Student: How can a minibinder cover a site that mixes greasy side chains with charges and polar groups that need hydrogen-bond partners? The target is a SUF system NifU family Fe-S cluster assembly protein.

Target sequence: MDDFYREIILEHYKHPANRGSIPDATISHEEDNPLCGDRIRIDLLVKAEVVQDVKFSGQGCAISQASADMLTEEIKGKTLDEVRKLDKQFILIRVCN

Starting binder: PSFFSLREAQRLMFFRPAFLMVREEILESGGEPTHETLREAFEELVEENGLEEFADDEDTADFFSDEVVSEAIDLFLEFL

Predicted complex (target, then binder):
Amino acid sequence: MDDFYREIILEHYKHPANRGSIPDATISHEEDNPLCGDRIRIDLLVKAEVVQDVKFSGQGCAISQASADMLTEEIKGKTLDEVRKLDKQFILIRVCN
Amino acid sequence: PSFFSLREAQRLMFFRPAFLMVREEILESGGEPTHETLREAFEELVEENGLEEFADDEDTADFFSDEVVSEAIDLFLEFL
């Protein structure tokens, strides 16, 4: 089990599952981290209260990019209620019906 | 509309696999997964996995500050 956690980080950094952008995404959000100068954007395609697709893009260190990819994998396919349980603030506040 | 803090979500996703691993170890040893025991076990995991090089790297050091780790543990315990 040596380096197992490190390998998880590097895999998401080097071979991200969901790097890219979504044209006409339902929700897009971008934040920066002034300490390391990263800027990560996340695009969500939401249909029927489910995150149908999610992509991240931008610049960042290995941990910042790996964590963004991990986040996309965690929320892809989940309902908005499930996503709200991951954070006290909602990523998807409004979905037009 | 309010948006989810992407920084906090990224921190949760970074820490969650580590905290799940150390929580399982704590439980197997008969301990209780508290903020203190999780922090101690996480620090050991960082050392065992050679992650201290990330803690010394200007680009990644933010993820290893006492404040960031404490917030991540609290979030992990809240969603547990």
């Amino acid at each position: 089990m040596d380096d197992f956690y490190r390998e998880i980080i590097l895999e998401h950094y080097k071979h991200p599952a969901n790097r890219g952008s979504i044209p006409d995404a339902t929700i897009s959000h971008e934040e920066d981290n002034p300490l390391c100068g990263d800027r990560i954007r996340i695009d969500l395609l939401v249909k029927a209260e489910v995150v149908q697709d999610v992509k991240f893009s931008g610049q960042g260190c290995a941990i910042s990019q790996a964590s963004a990819d991990m986040l996309t994998e965690e929320i892809k396919g989940k309902t908005l209620d499930e996503v709200r349980k991951l954070d006290k603030q909602f990523i998807l506040i409004r979905v037009c019906n | 509309p309010s948006f989810f803090s992407l920084r906090e979500a990224q921190r949760l996703m970074f820490f969650r696999p580590a905290f799940l691993m150390v929580r399982e170890e704590i439980l197997e040893s008969g301990g209780e997964p508290t903020h203190e025991t999780l922090r101690e076990a996480f620090e050991e995991l960082v050392e065992e996995n050679g992650l201290e090089e990330f803690a010394d790297d200007e680009d990644t050091a933010d993820f290893f500050s006492d404040e960031v780790v404490s917030e991540a543990i609290d979030l992990f315990l809240e969603f547990l």

Tutor: It has to bury the hydrophobic surface while replacing the water that polar groups lose. All structures and binding outcomes here are computed predictions, not measurements. Each trial mutates the best design so far, the incumbent, and is compared with it.

Student: Rank L45M against the starting design: which binds more strongly?

Tutor: Neither; they are predicted to be equivalent. In the binder's second helix, methionine rests on target Tyr5 as leucine does, though binder Asn49 loses its hydrogen bond to the Tyr5 backbone. Leucine stays.

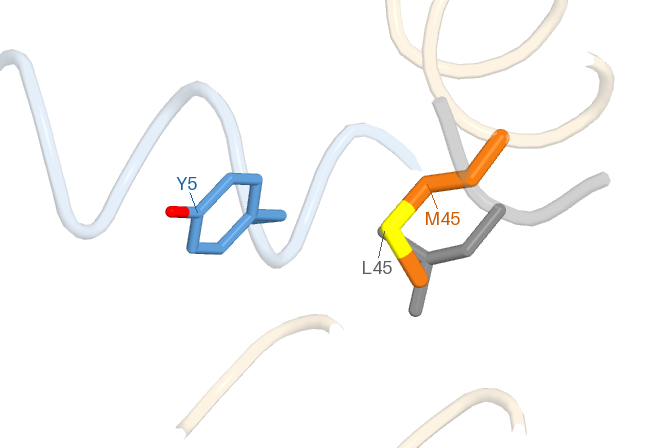
L45M beside target Tyr5, with the old side chain gray, the new one orange and target residues blue. Dashes in these pictures mark polar contacts in a single prediction; the description keeps to bonds found in a majority of the models.

Student: What is the expected affinity change for F4V?

Tutor: None to speak of. Phe4, in the binder's opening loop, lies against target Leu71, Asp87 and Phe90. The smaller valine finds target Ile91 and Leu92 instead, perhaps an even trade.

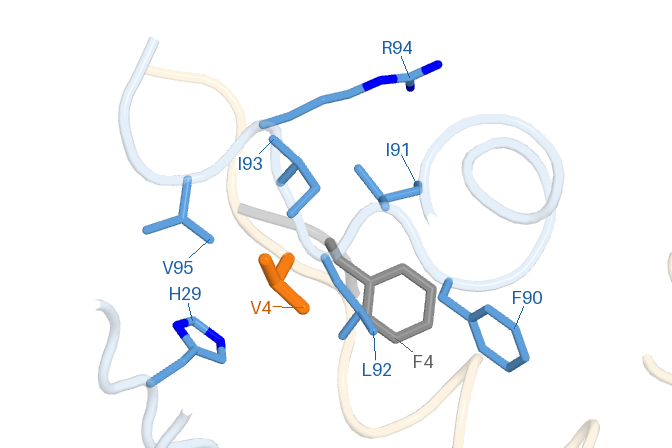
F4V near target Phe90, Ile91 and Leu92.

Student: What's the binding verdict on F4N?

Tutor: Indifferent: no real change is predicted. Polar asparagine gives up the ring's packing and only grazes target Glu31, suggesting that this packing contributes little.

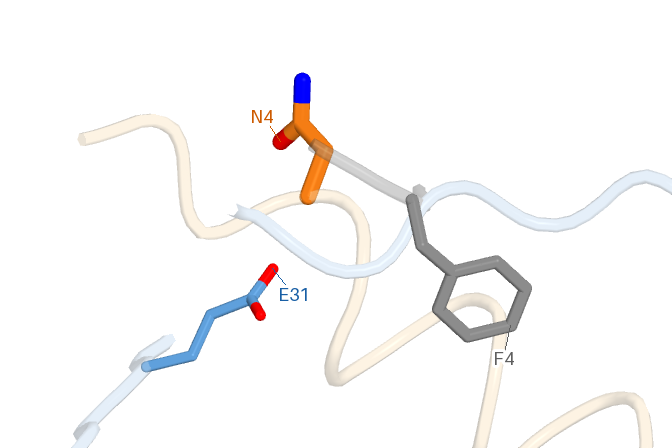
F4N near target Glu31, with the old binder laid onto the new pose.

Student: Which binds more strongly, L6R or the incumbent?

Tutor: The incumbent, by a large predicted margin. Leu6, in the binder's first helix, nestles against target Ile40 and Ile42 while its backbone hydrogen-bonds to target Glu31. The variant cannot be placed reliably, plausibly because this greasy patch cannot accommodate a charge.

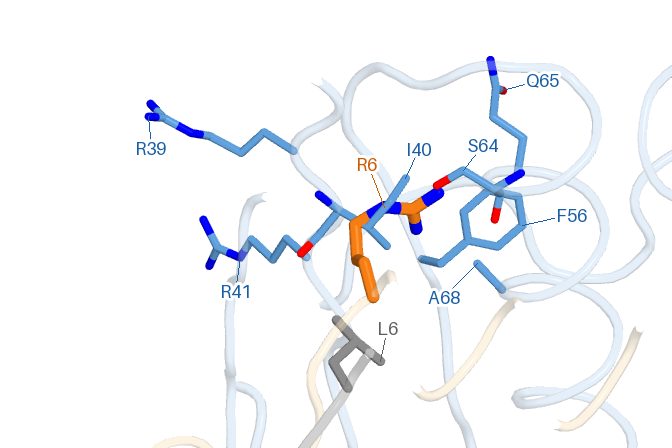
L6R laid onto the earlier pose, near target Ile40, Phe56 and Ala68.

Student: How is affinity expected to change with F79Q?

Tutor: Hardly at all. In the binder's third helix, phenylalanine only skims target Asp87 and Lys88, and glutamine skims target Gln89, so little seems to be at stake.

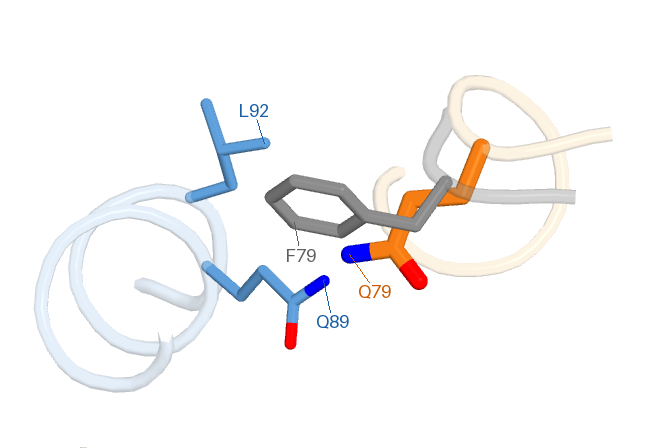
F79Q near target Gln89 and Leu92, with the old binder laid onto the new pose.

Student: What's the verdict on F3R?

Tutor: Indifferent, as modelled. The binder loop loses its packing against target Ile27 and His29, and arginine merely brushes target Ile91 and Asn97. This ring also looks dispensable.

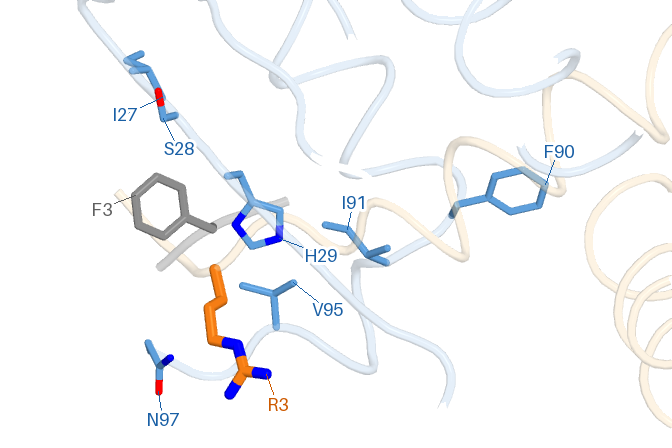
F3R with target Ile27, His29, Ile91 and Asn97.

Student: How does F4E rank against the incumbent?

Tutor: They look equivalent in the predictions. Glutamate replaces the aromatic contacts with a salt bridge to target Arg94. Hydrophobic, polar and acidic residues all fare alike here, and binder Phe4 stays.

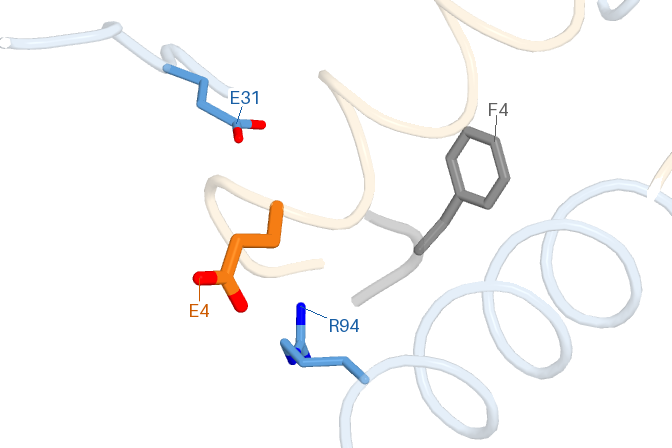
F4E near target Glu31 and Arg94, with the old binder laid onto the new pose.

Student: What affinity change is expected for A18Y?

Tutor: None of note. On the binder's first helix, tyrosine keeps alanine's contact with target Tyr5 and adds a hydrogen bond to its backbone. However, binder Phe14 loses its hold on that residue, which may cancel the gain.

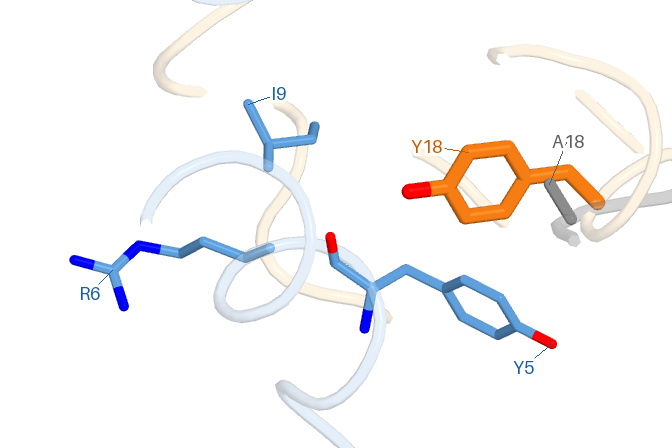
A18Y beside target Tyr5, Arg6 and Ile9.

Student: And the verdict on F54L?

Tutor: Favorable: stronger predicted binding, so this becomes the incumbent. In this binder loop, phenylalanine touches target Ile63, whereas leucine also reaches target Arg6 and Ile9. The pose shifts, and the backbone of binder Asn49 gains a hydrogen bond to target Arg6. A smaller, branched side chain may let the loop settle more snugly.

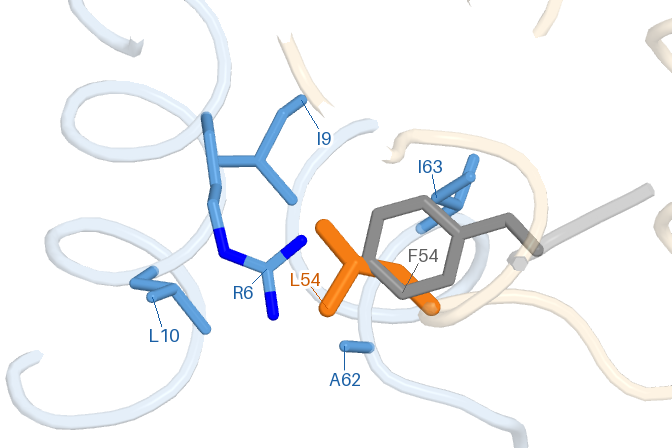
F54L among target Arg6, Ile9 and Ile63.

Student: Rank E8F with N49K against the incumbent.

Tutor: The incumbent is predicted to bind far more strongly. Binder Glu8 lies against target Phe90, Ile93 and Arg94, while Asn49, in the binder's second helix, hydrogen-bonds to the target backbone from Asp3 to Arg6. The variant has no trustworthy pose. Lysine cannot reproduce an amide's bonding, but either mutation could be responsible.

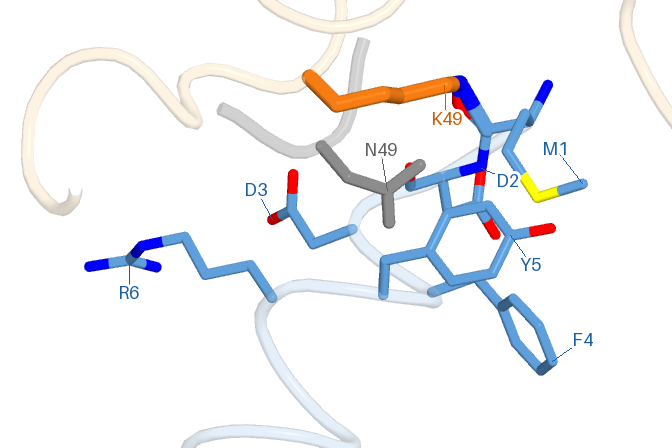
N49K beside target Asp3, Phe4, Tyr5 and Arg6.

Student: What is the expected affinity change for N49Q with E58A?

Tutor: An increase, and both are carried forward. Glutamine keeps the hydrogen bonds to the backbone of target Tyr5 and Arg6, though not those to Asp3 and Phe4. In the binder loop, Ala58 gives up a hydrogen bond to target Asn33 but still touches it and Cys36, and removes a negative charge near target Asp38. Binder Glu48 also no longer sits close to target Asp2. Reduced repulsion may help, but neither mutation can be credited alone.

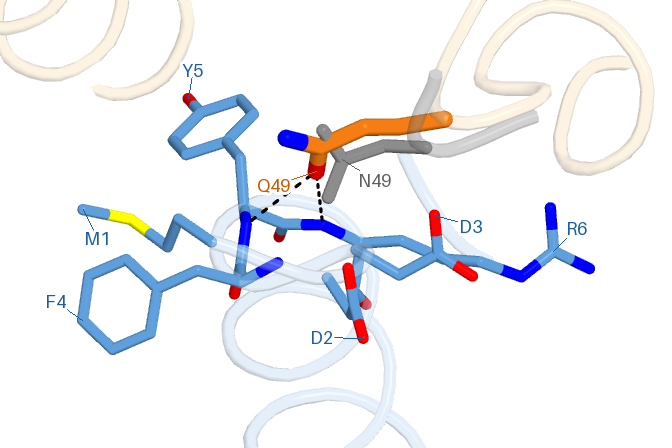
N49Q beside target Asp3, Tyr5 and Arg6.

Student: What's the binding verdict on R7F?

Tutor: Unfavorable: weaker predicted binding. This first-helix position keeps its backbone hydrogen bond to target Glu31, and the ring adds packing on target Asn33 and Pro34, while binder Ala58 loses touch with Asn33. These contacts don't clearly explain the decline.

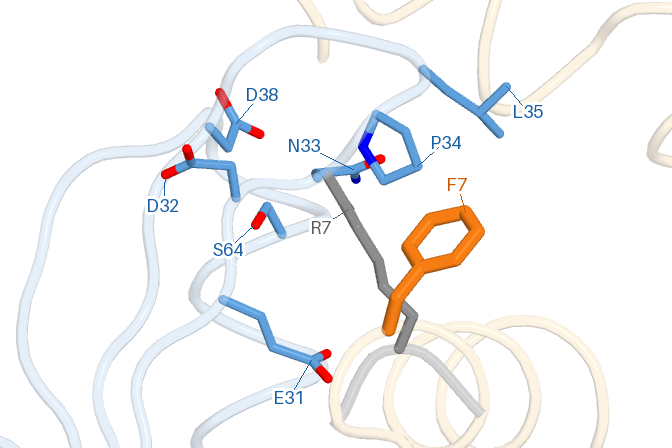
R7F near target Glu31, Asn33 and Pro34.

Student: Which binds more strongly, L51A or the incumbent?

Tutor: The incumbent, by far, in the predictions. Leu51 in the binder loop spans target Tyr5 and Arg6, but alanine reaches only Tyr5. The pose shifts, and the backbone of binder Gln49 loses its hydrogen bond to target Arg6. Leucine's bulk probably braces this region.

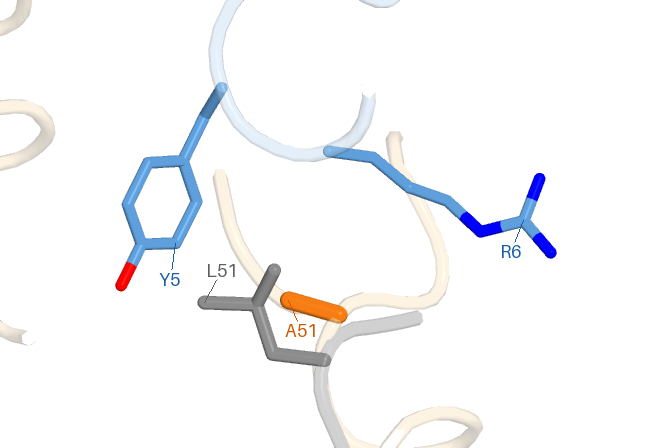
L51A beside target Tyr5 and Arg6.

Student: What affinity change is expected for F63W?

Tutor: An increase, making this the incumbent. Phenylalanine in this binder loop contacts target Ile63, and tryptophan covers target Ser64 as well. The broader ring plausibly buries more surface, although binder Ala58 slips away from target Asn33.

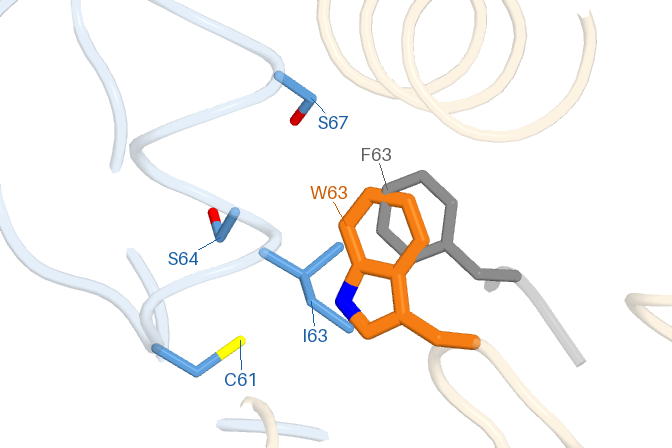
F63W against target Ile63 and Ser64.

Student: What's the verdict on Q10M with P17K?

Tutor: Strongly unfavorable: much weaker predicted binding, with no dependable pose. In the binder's first helix, Gln10 hydrogen-bonds to target Ser64 and Ser67, and Pro17 rests on target Tyr5. Methionine cannot replace those bonds, and lysine brings charge to a packing site. Either could do the damage.

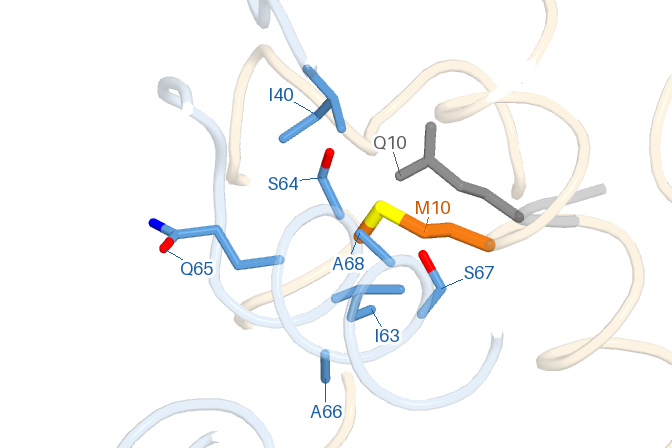
Q10M laid onto the earlier pose, near target Ser64, Ser67 and Ala68.

Student: How does Q49N with T60F rank against the incumbent?

Tutor: Far below it in predicted binding. Asparagine bonds to more of the target backbone than glutamine, and binder loop position 60 makes no lasting contact with either side chain. However, binder Glu48 again approaches target Asp2, and binder Met13 and Pro17 lose contact with target Ser67 and Tyr5, respectively. Earlier incumbents carry Asn49, so Phe60 may be disturbing the loop, but the trial cannot separate them.

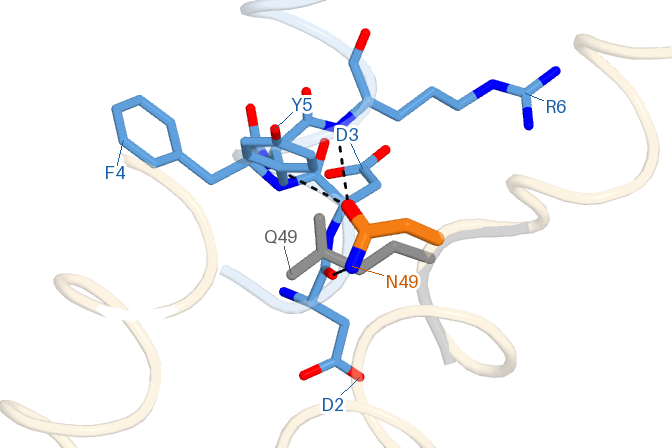
Q49N beside target Asp2, Phe4, Tyr5 and Arg6.

Student: What is the expected affinity change for D56S?

Tutor: A decrease. Neither residue at this binder loop position touches the target consistently, yet target Arg6 loses its hydrogen bond, salt bridge and packing with binder Gly50, Glu53 and Leu54, respectively. Despite new packing by binder Leu45 and Thr60, the variant may suffer because aspartate helps shape the loop.

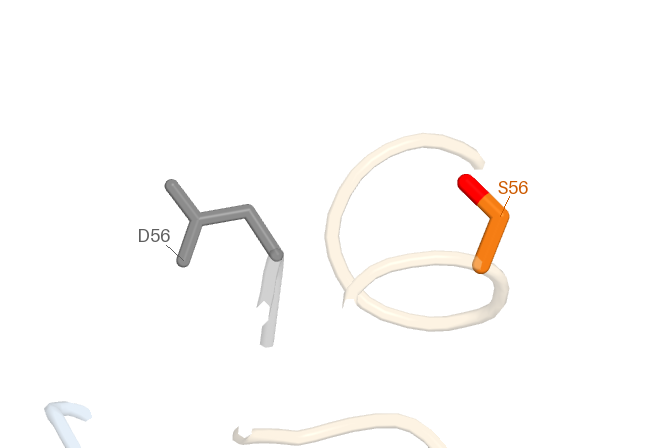
D56S with the old binder laid onto the new pose and no target residue close enough to draw.

Student: Which design comes out best overall?

Tutor: The one carrying N49Q, F54L, E58A and F63W, which has a confidently modelled interface and is predicted to bind far better than the start.

Final binder: PSFFSLREAQRLMFFRPAFLMVREEILESGGEPTHETLREAFEELVEEQGLEELADDADTADWFSDEVVSEAIDLFLEFL

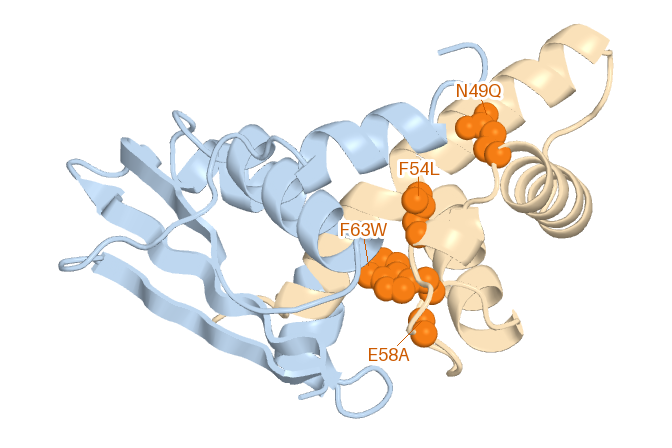
The final complex, with the target pale blue, the binder pale orange and side chains that differ from the start as orange spheres.

Student: So what does this target want from a binder?

Tutor: The predictions favor a first helix with hydrophobic Leu6 against target Ile40 and Ile42 and, less certainly, the Gln10 amide between target Ser64 and Ser67. Around target Tyr5 and Arg6, they favor an amide at binder position 49 and leucines at 51 and 54, with binder Glu53 supplying a salt bridge and Asp56 perhaps supporting the loop. Near target Ile63, size depends on the position: leucine beats phenylalanine at binder position 54, while tryptophan beats it at 63.

Binder positions 3, 4 and 79 tolerate the mutations tried. The predictions argue against arginine at 6, phenylalanine at 7, alanine at 51 and serine at 56, and tentatively against placing acidic side chains beside target Asp2 and Asp38.